# An antibody Fv against an FeoC domain protein

The target, a Pseudomonadota protein containing an HTH-type FeoC transcriptional regulator domain: MTLTELKEYVQARRIVSELEIAMHFRVEPSVIEPMARRWIDKGLMAKVDMDGTKCGGCTACADGIKRHYEWLGPQSVTFVKKL

The starting Fv: VH: EVQLQESGPSLVKPSQTLSLTCSVTGDSKRLGFWSWIRKFPGNKLEYMGYINVEGEIYYHPSLKSRISITRDTSKNQYYLQLNSVTTEDTATYYCASNSPNVWGAGTTVTVSS VL: DIVLTQSPATLSVTPGDSVSLSCRASQSVDNSLHWYQQKSHESPRLLIKYISLRLSGIPSRFSGSGSGTDFTLSINSVETEDFGMYFCQQDKSLPVTFGGGTKLEIK

Backbone model:
Amino acid sequence: MTLTELKEYVQARRIVSELEIAMHFRVEPSVIEPMARRWIDKGLMAKVDMDGTKCGGCTACADGIKRHYEWLGPQSVTFVKKL
Amino acid sequence: EVQLQESGPSLVKPSQTLSLTCSVTGDSKRLGFWSWIRKFPGNKLEYMGYINVEGEIYYHPSLKSRISITRDTSKNQYYLQLNSVTTEDTATYYCASNSPNVWGAGTTVTVSS
Amino acid sequence: DIVLTQSPATLSVTPGDSVSLSCRASQSVDNSLHWYQQKSHESPRLLIKYISLRLSGIPSRFSGSGSGTDFTLSINSVETEDFGMYFCQQDKSLPVTFGGGTKLEIK
Repeated sequence: MTLTELKEYVQARRIVSELEIAMHFRVEPSVIEPMARRWIDKGLMAKVDMDGTKCGGCTACADGIKRHYEWLGPQSVTFVKKL
Repeated sequence: EVQLQESGPSLVKPSQTLSLTCSVTGDSKRLGFWSWIRKFPGNKLEYMGYINVEGEIYYHPSLKSRISITRDTSKNQYYLQLNSVTTEDTATYYCASNSPNVWGAGTTVTVSS
Repeated sequence: DIVLTQSPATLSVTPGDSVSLSCRASQSVDNSLHWYQQKSHESPRLLIKYISLRLSGIPSRFSGSGSGTDFTLSINSVETEDFGMYFCQQDKSLPVTFGGGTKLEIK
């Protein structure tokens, strides 16, 4: 997972859980916050803690708050900067 | 606390270029997207486009041939140019920033001969 | 373009009434539906993100609900400072679009 791949995935999803990012890229969840921090410090992304306890019969439902990442601008379908 | 303020002419003649400035004061380090939005008479809102901290730009397709959004990071200012205006460009123009959804006070521009 | 249709165009109510404002999208916007308030002579203020996430400082009498294409902003016990325009906005698809607005006015 590259910094650019992380940015593009969160941008496409608008708001997405740390666990879902980790599953998508097949990486440890612990590597995501350090990589996302570059985008957070630029104001392109934000870390958002959301209640994720809605889970019927699941053994991993003990956590009250699940970390999410939010894209802070509109979704873009044009990469004008590649020029 | 961050504040946005639009400035520029209140009256522009048809076929001229509308030029507006968004001046940003206060703590803006977590604001990575800078947008221009306009409100027409009759309360219709149109998202015109953005520039972000990396210099990536998006323009509304209907404006793409006449719009330019630029920045001067040393002055913490963001600019809108809209070429070849008509009376249909009469609106209140806002600059806004991303997820702390900060909006300027708006500036009313009339396009009239 | 995704069209957002807000109804009714105008709601006339007495302070203390509870109201619901409708926003319907021409195609699914998933959870990328947001609500703004604009009072007379003021700029828009973001109230609610992602259907139901109230921003800090927004009174708890404001709530959002819905999914896919049908969305509702609810105001429980309207207060005098609540009168003004309300817009829904989507940013699932470019171009970003706004609804035509609902005017909340005193009866």

Binder residues are marked HC (heavy chain) or LC (light chain) and numbered sequentially along each chain; unmarked residues belong to the target. All structures and binding outcomes here came from computed predictions, not measurements.

The site ran from a helix ending at Lys42, followed by Gly43 and Leu44, across the Trp71–Pro74 stretch to Arg14, Ile15 and Glu70. The HC covered the Lys42 side, the LC covered the Arg14 side, and both met at Pro74.

## The Leu72 stretch and its flanks

With HC Gly32Glu, HC Ser99Asp and LC Val96Tyr, the binder's predicted hold loosened greatly. HC Gly32 had formed a backbone hydrogen bond with Gly43, HC Ser99 had rested on Leu72, and LC Val96 on Pro74. The variant had no reliable pose. All three side chains grew, so crowding was a possible cause.

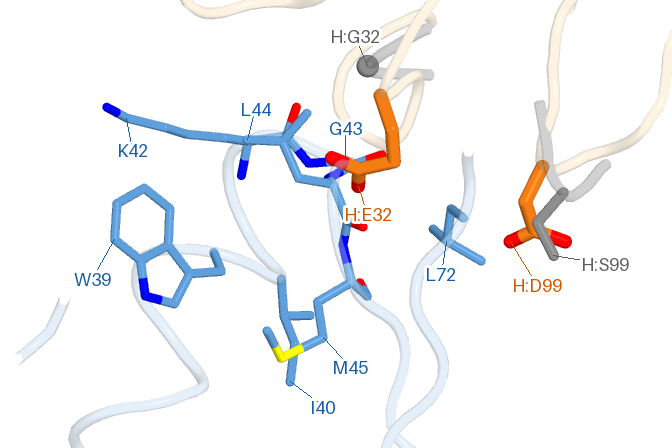
HC Gly32Glu and HC Ser99Asp overlaid on the earlier pose near Gly43 and Leu72, with old side chains gray, new ones orange and target residues blue. Throughout, dashed lines are the polar contacts of just the one model drawn; some don't hold up in repeat predictions, and the text doesn't count them.

The variant with HC Phe33Tyr, HC Asn98Val and LC Tyr50His was predicted to bind more weakly than the best design so far. In a shifted pose, HC Tyr33 hydrogen-bonded to the Leu72 backbone but gave up Leu44 and Trp71. HC Val98 still touched Leu72, while LC His50 kept the Glu70 hydrogen bond but left Arg14. The new polar contact apparently did not repay the lost packing.

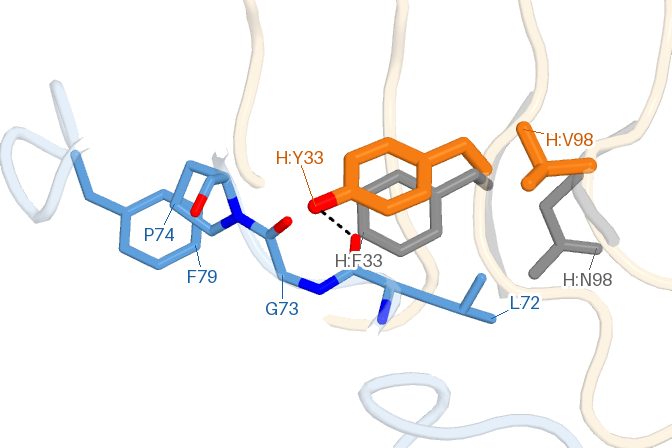
HC Phe33Tyr and HC Asn98Val beside Leu72, Gly73 and Pro74, with the old binder overlaid on the new pose.

Weaker binding was computed for HC Glu54Lys, HC Ser99Arg and LC Ser32Asp. The pose moved, and HC Arg99 and LC Asp32 formed salt bridges with Glu70 and Arg14, respectively. However, reversing the charge at HC 54 removed its bridges to Lys7 and Lys42, which may have outweighed those gains.

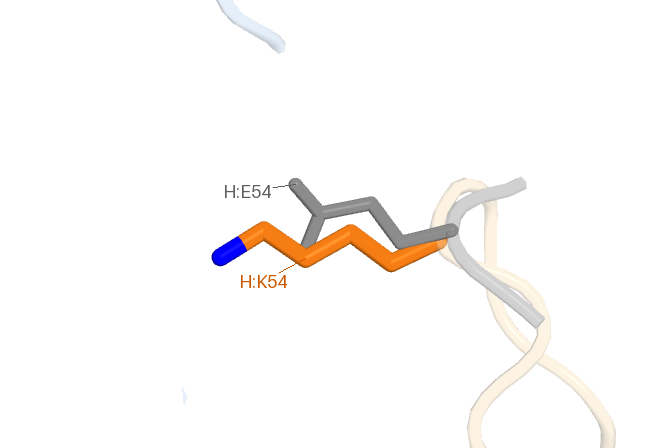
HC Glu54Lys, with the old binder overlaid on the new pose and no target residue close enough to draw.

## Around the Lys42 helix

Incorporating HC Val53Phe and HC Asn98Arg left predicted affinity about the same. As the pose shifted, HC Phe53 stayed on Lys42 and traded Leu44 for Gly43. HC Arg98 touched Leu72 but brought a positive charge near Arg14. New hydrogen bonds, from HC Ser99 to Glu70 and LC Ser32 to Arg14, may have compensated.

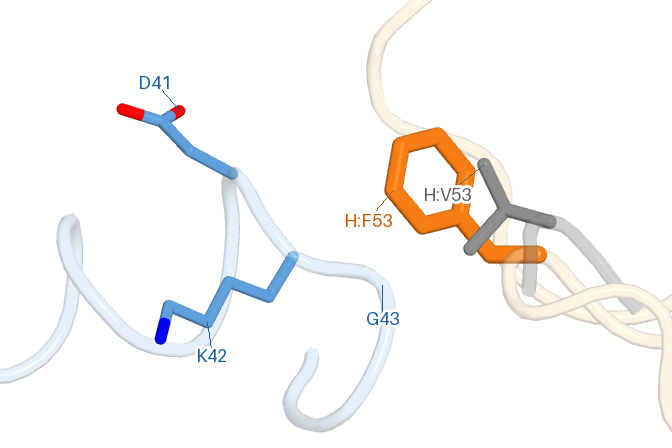
HC Val53Phe beside Asp41, Lys42 and Gly43, with the old binder overlaid on the new pose.

Under HC Arg30Gln and HC Tyr50Trp, the modelled interface became neither clearly stronger nor weaker. HC Gln30 only grazed Ile40, where arginine had packed, and HC Trp50 lost Pro74. The binder shifted, gaining hydrogen bonds from LC Asn31 to the Arg13 backbone and LC Ser32 to Arg14, perhaps balancing the losses.

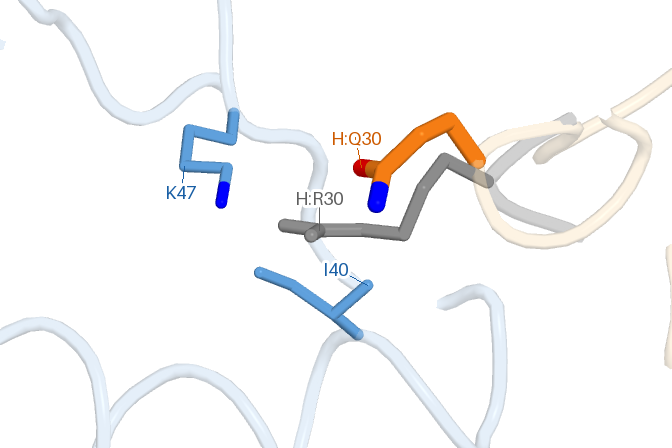
HC Arg30Gln near Ile40 and Lys47, with the old binder overlaid on the new pose.

## The central patch and Glu70

With HC Phe33Leu and HC Asn98Met, the predicted grip loosened. The HC Phe33 ring had spanned Leu44, Trp71, Leu72 and Gly73; in a different pose, leucine merely brushed Leu72, and HC Met98 made no lasting contact. Hydrophobicity alone seemed a poor substitute for a broad, flat ring.

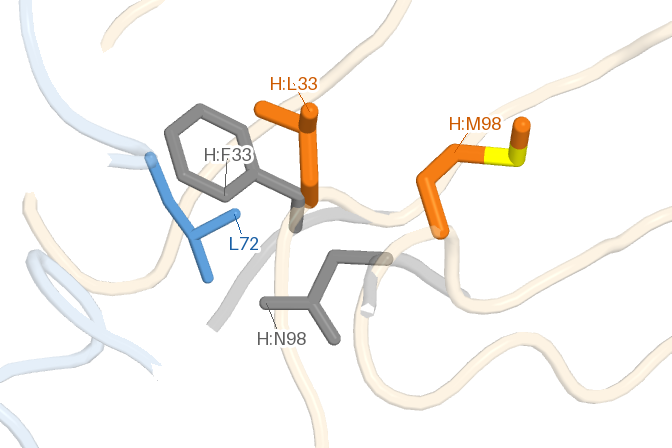
HC Phe33Leu and HC Asn98Met near Leu72, with the old binder overlaid on the new pose.

Against the best design so far, the HC Val53Gln and LC Lys49Tyr variant was expected to bind far more weakly. HC Val53 had packed against Lys42 and Leu44, and the framework residue LC Lys49 had paired with Glu70, a salt bridge tyrosine cannot make. No trustworthy pose emerged to separate the two effects.

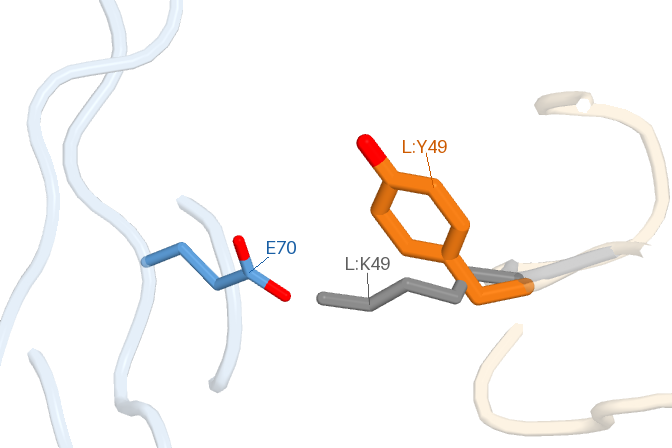
LC Lys49Tyr beside Glu70, overlaid on the earlier pose.

Tighter binding was computed for HC Glu54Asp with LC Tyr50His. The shorter HC Asp54 kept the Lys42 salt bridge but lost Lys7 and Leu44. LC His50 preserved tyrosine's contacts with Arg14, Ile15 and Glu70, while LC Ser32 gained a hydrogen bond to Arg14 and LC Lys49 packed against Glu70. The histidine had also appeared in an earlier variant predicted to be weaker, so context evidently mattered. Both swaps were carried forward.

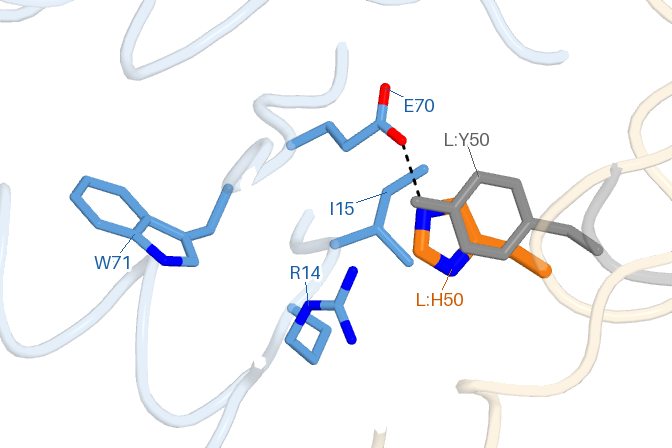
LC Tyr50His among Arg14, Ile15, Glu70 and Trp71.

## Gly43 and the rim

Incorporating HC Gly32His, HC Ser99Tyr and LC Leu55Lys sharply reduced predicted affinity. HC Gly32 had lain close to Lys42, Gly43 and Leu44, and HC Ser99 against Leu72; LC Leu55 had no stable contact. The variant could not be placed reliably, perhaps because two rings had replaced small residues.

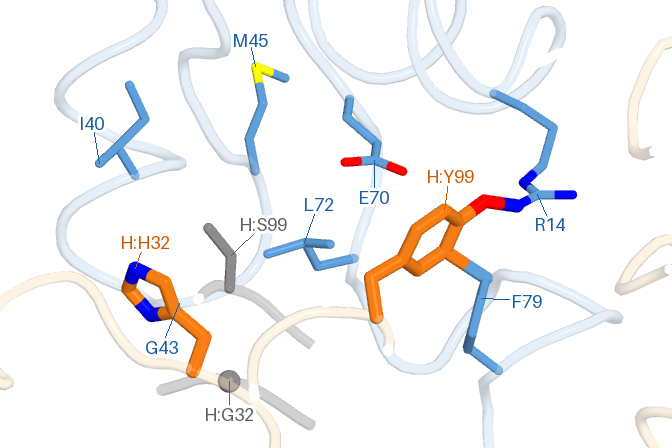
HC Gly32His and HC Ser99Tyr with Ile40, Gly43, Met45 and Leu72.

Under HC Glu56Ile and LC Arg54Leu, the predicted interface became much weaker. Both swaps replaced a charge with a hydrophobic group, and the pose shifted. Neither position touched the target consistently before or after, so the contacts did not explain the result.

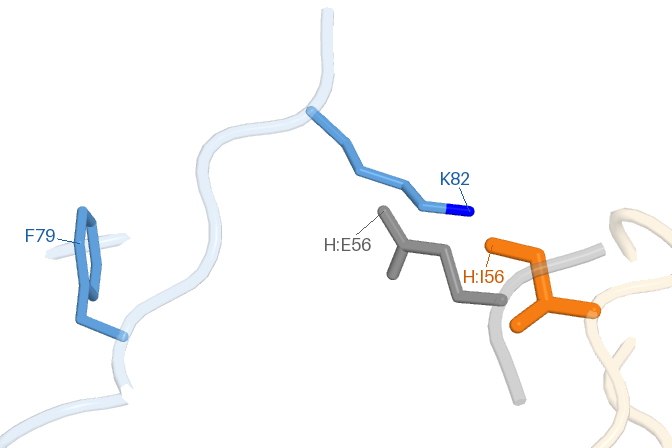
HC Glu56Ile near Phe79 and Lys82.

## Arg14 and the Leu72–Ser76 loop

With HC Asn52Met and LC Asp91Gln, the modelled hold slackened. HC Met52 stayed on Leu44. LC Gln91 still hydrogen-bonded to Arg14, but the salt bridge and a backbone bond to Gln75 disappeared, as did the bond from LC Ser32 to Arg14. A neutral amide probably suited this arginine less well than an acid.

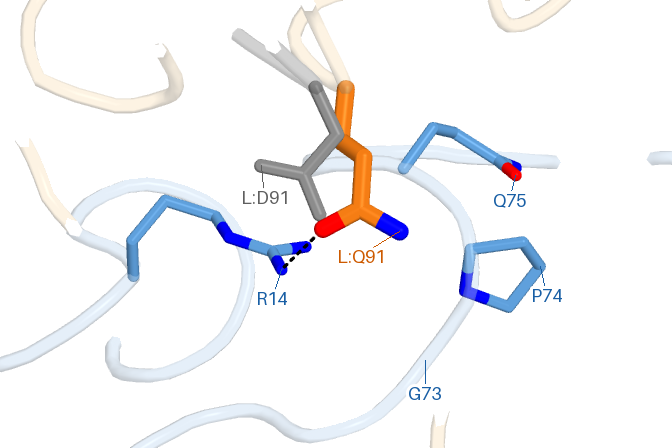
LC Asp91Gln beside Arg14, Pro74 and Gln75.

The HC Asn98Asp and LC Leu55Ile variant was predicted to bind less tightly than the best design so far. HC Asn98 had by then been hydrogen-bonding to the Leu72 backbone, whereas aspartate hardly reached that residue, possibly because a carboxylate cannot donate a hydrogen bond. LC 55 remained out of steady contact.

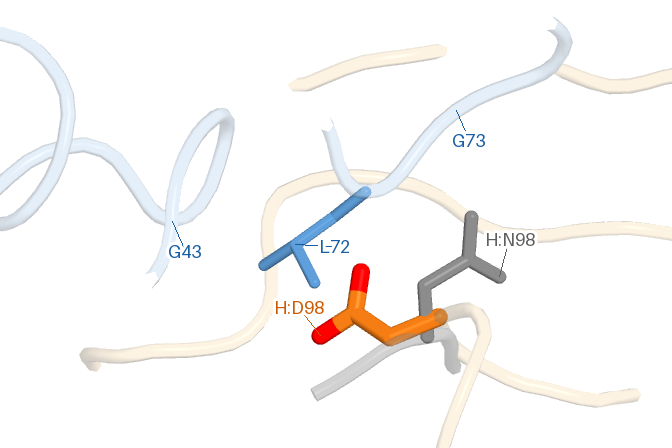
HC Asn98Asp near Gly43, Leu72 and Gly73.

Far weaker binding was computed for HC Phe33Glu with LC Ser32Asn. The swaps removed the ring covering Leu44 and Trp71–Gly73 and the hydroxyl bonded to Arg14. No dependable pose remained; placing a charge on a largely nonpolar patch was a plausible cause.

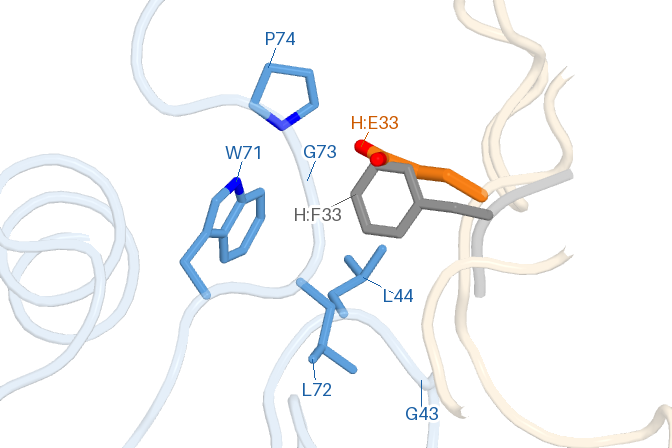
HC Phe33Glu overlaid on the earlier pose, among Leu44, Trp71, Leu72 and Gly73.

## The Glu70 strand and the Lys42 backbone

Incorporating LC Lys49Tyr and LC Leu94Ile greatly lowered predicted affinity. LC Lys49 had bridged to Glu70, and LC Leu94 had lain across Pro74, Ser76 and Val77. Both variants containing LC Tyr49 lacked a reliable pose, implicating the lost salt bridge, although that swap was never tested alone.

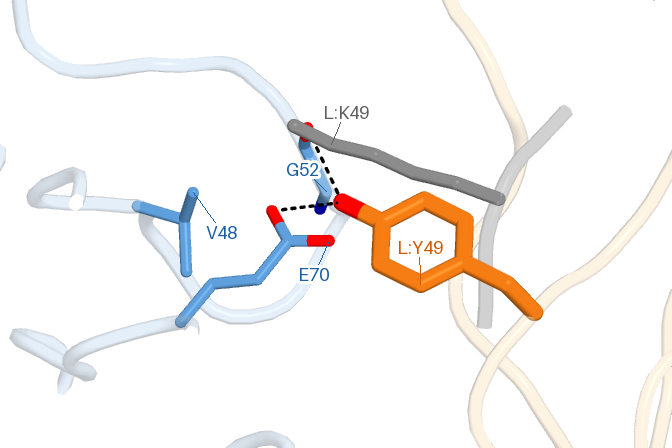
LC Lys49Tyr near Val48, Gly52 and Glu70.

Under HC Gly32Ser and HC Val53Leu, the interface was predicted to become far weaker. Both original residues had sat by Lys42 and Leu44, and the variant had no credible pose. Every replacement of HC Gly32 had ended this way, always alongside other swaps, suggesting that space or backbone shape there called for glycine.

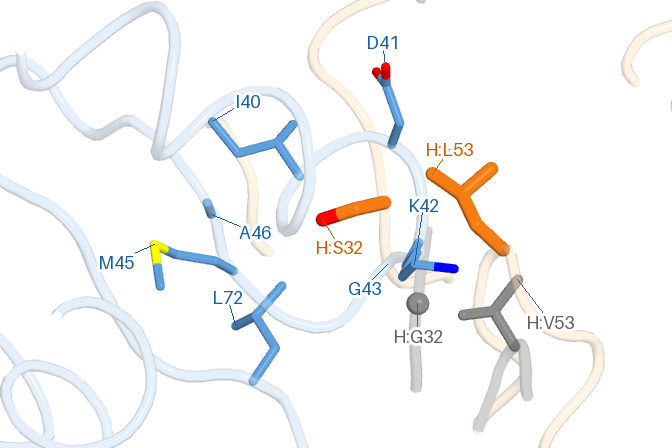
HC Gly32Ser and HC Val53Leu around Ile40, Lys42 and Gly43.

With HC Val53Ser, HC Asn98Thr and LC Leu53Trp, the predicted hold tightened. HC Ser53 gave up Leu44 but hydrogen-bonded to the Lys42 backbone, and HC Thr98 preserved the bond to Leu72. LC Trp53 spread over Ile15, Val48 and Met50, where leucine had reached only Met50. The added bond and wider hydrophobic cover could both have helped, and all three swaps were kept.

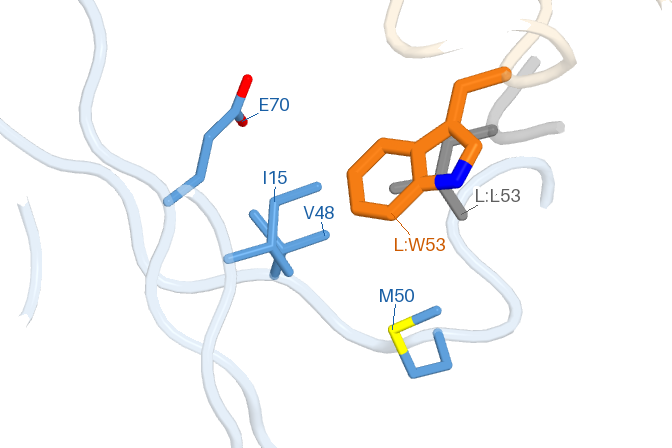
LC Leu53Trp with Ile15, Val48, Met50 and Glu70.

## The LC loops around Arg14

Compared with the best design so far, the LC Ser32Gly and LC Arg54Ser variant bound more weakly in the prediction. LC Ser32 had hydrogen-bonded to Arg14 and Gln75, while glycine only skimmed Arg14. LC 54 made no steady contact either way. The missing hydroxyl was a likely contributor, though HC contacts with Pro74, Lys81 and Lys82 also vanished.

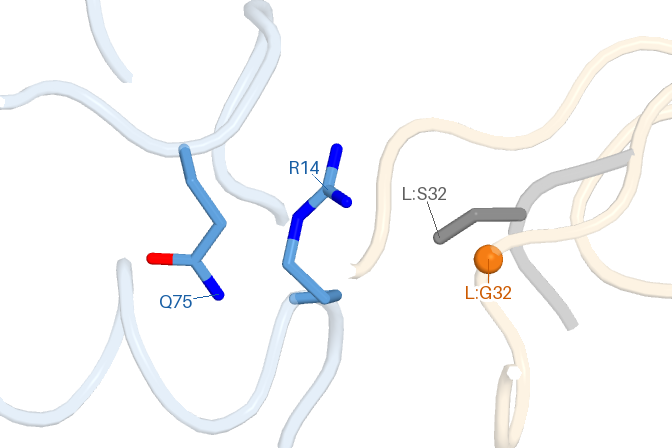
LC Ser32Gly beside Arg14 and Gln75.

Stronger binding was computed for HC Arg30Leu with LC His50Arg. HC Leu30 surrendered arginine's contacts with Ile40 and Asp41, but HC Leu31 now packed against Lys42, and the HC Gly32 backbone bond moved from Gly43 to Lys42. LC Arg50 stayed on Arg14 and Ile15 and turned the Glu70 hydrogen bond into a salt bridge. That pairing may have outweighed the losses, which included HC contacts with Leu72. Both swaps were retained.

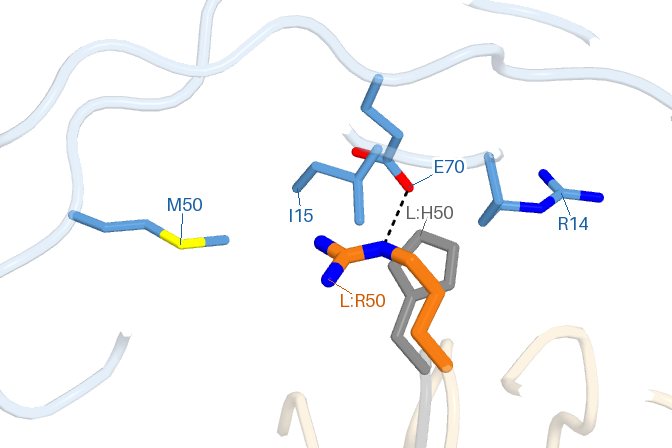
LC His50Arg among Arg14, Ile15, Met50 and Glu70.

## The whole interface

This last variant was the best overall, with a confidently modelled interface and far stronger predicted binding than the start. It carried HC Arg30Leu, HC Val53Ser, HC Glu54Asp, HC Asn98Thr, LC Tyr50Arg and LC Leu53Trp.

The final Fv: VH: EVQLQESGPSLVKPSQTLSLTCSVTGDSKLLGFWSWIRKFPGNKLEYMGYINSDGEIYYHPSLKSRISITRDTSKNQYYLQLNSVTTEDTATYYCASTSPNVWGAGTTVTVSS VL: DIVLTQSPATLSVTPGDSVSLSCRASQSVDNSLHWYQQKSHESPRLLIKRISWRLSGIPSRFSGSGSGTDFTLSINSVETEDFGMYFCQQDKSLPVTFGGGTKLEIK

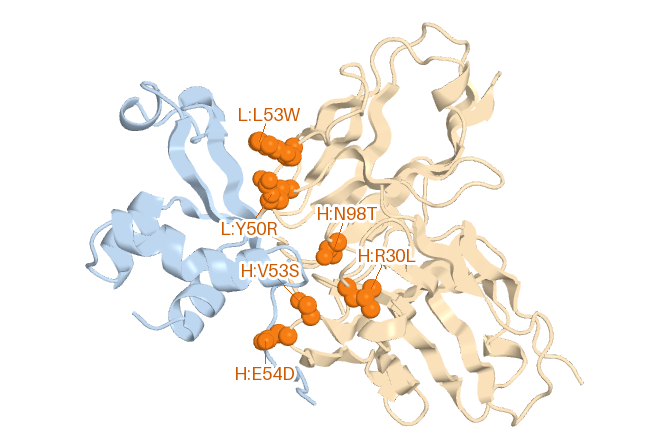
The final complex, with the target pale blue, the binder pale orange and side chains that differ from the start as orange spheres.

Because swaps always came in groups, each position's role remained an inference. At the centre, the predictions favored phenylalanine at HC 33 over Leu44 and Trp71–Pro74, with glycine beside it at HC 32. Toward Lys7 and Lys42 they favored acids at HC 54 and HC 56, and a small hydroxyl at HC 53 for the Lys42 backbone.

On the LC side, they favored positive residues at LC 49 and LC 50 for Glu70, aspartate at LC 91 and serine at LC 32 for Arg14, and tryptophan at LC 53 over Val48 and Met50. They argued against adding a side chain at HC 32, replacing the HC 33 ring, enlarging HC 99, removing the charges paired with Lys42, Arg14 or Glu70, and assuming that residues out of contact were free to change.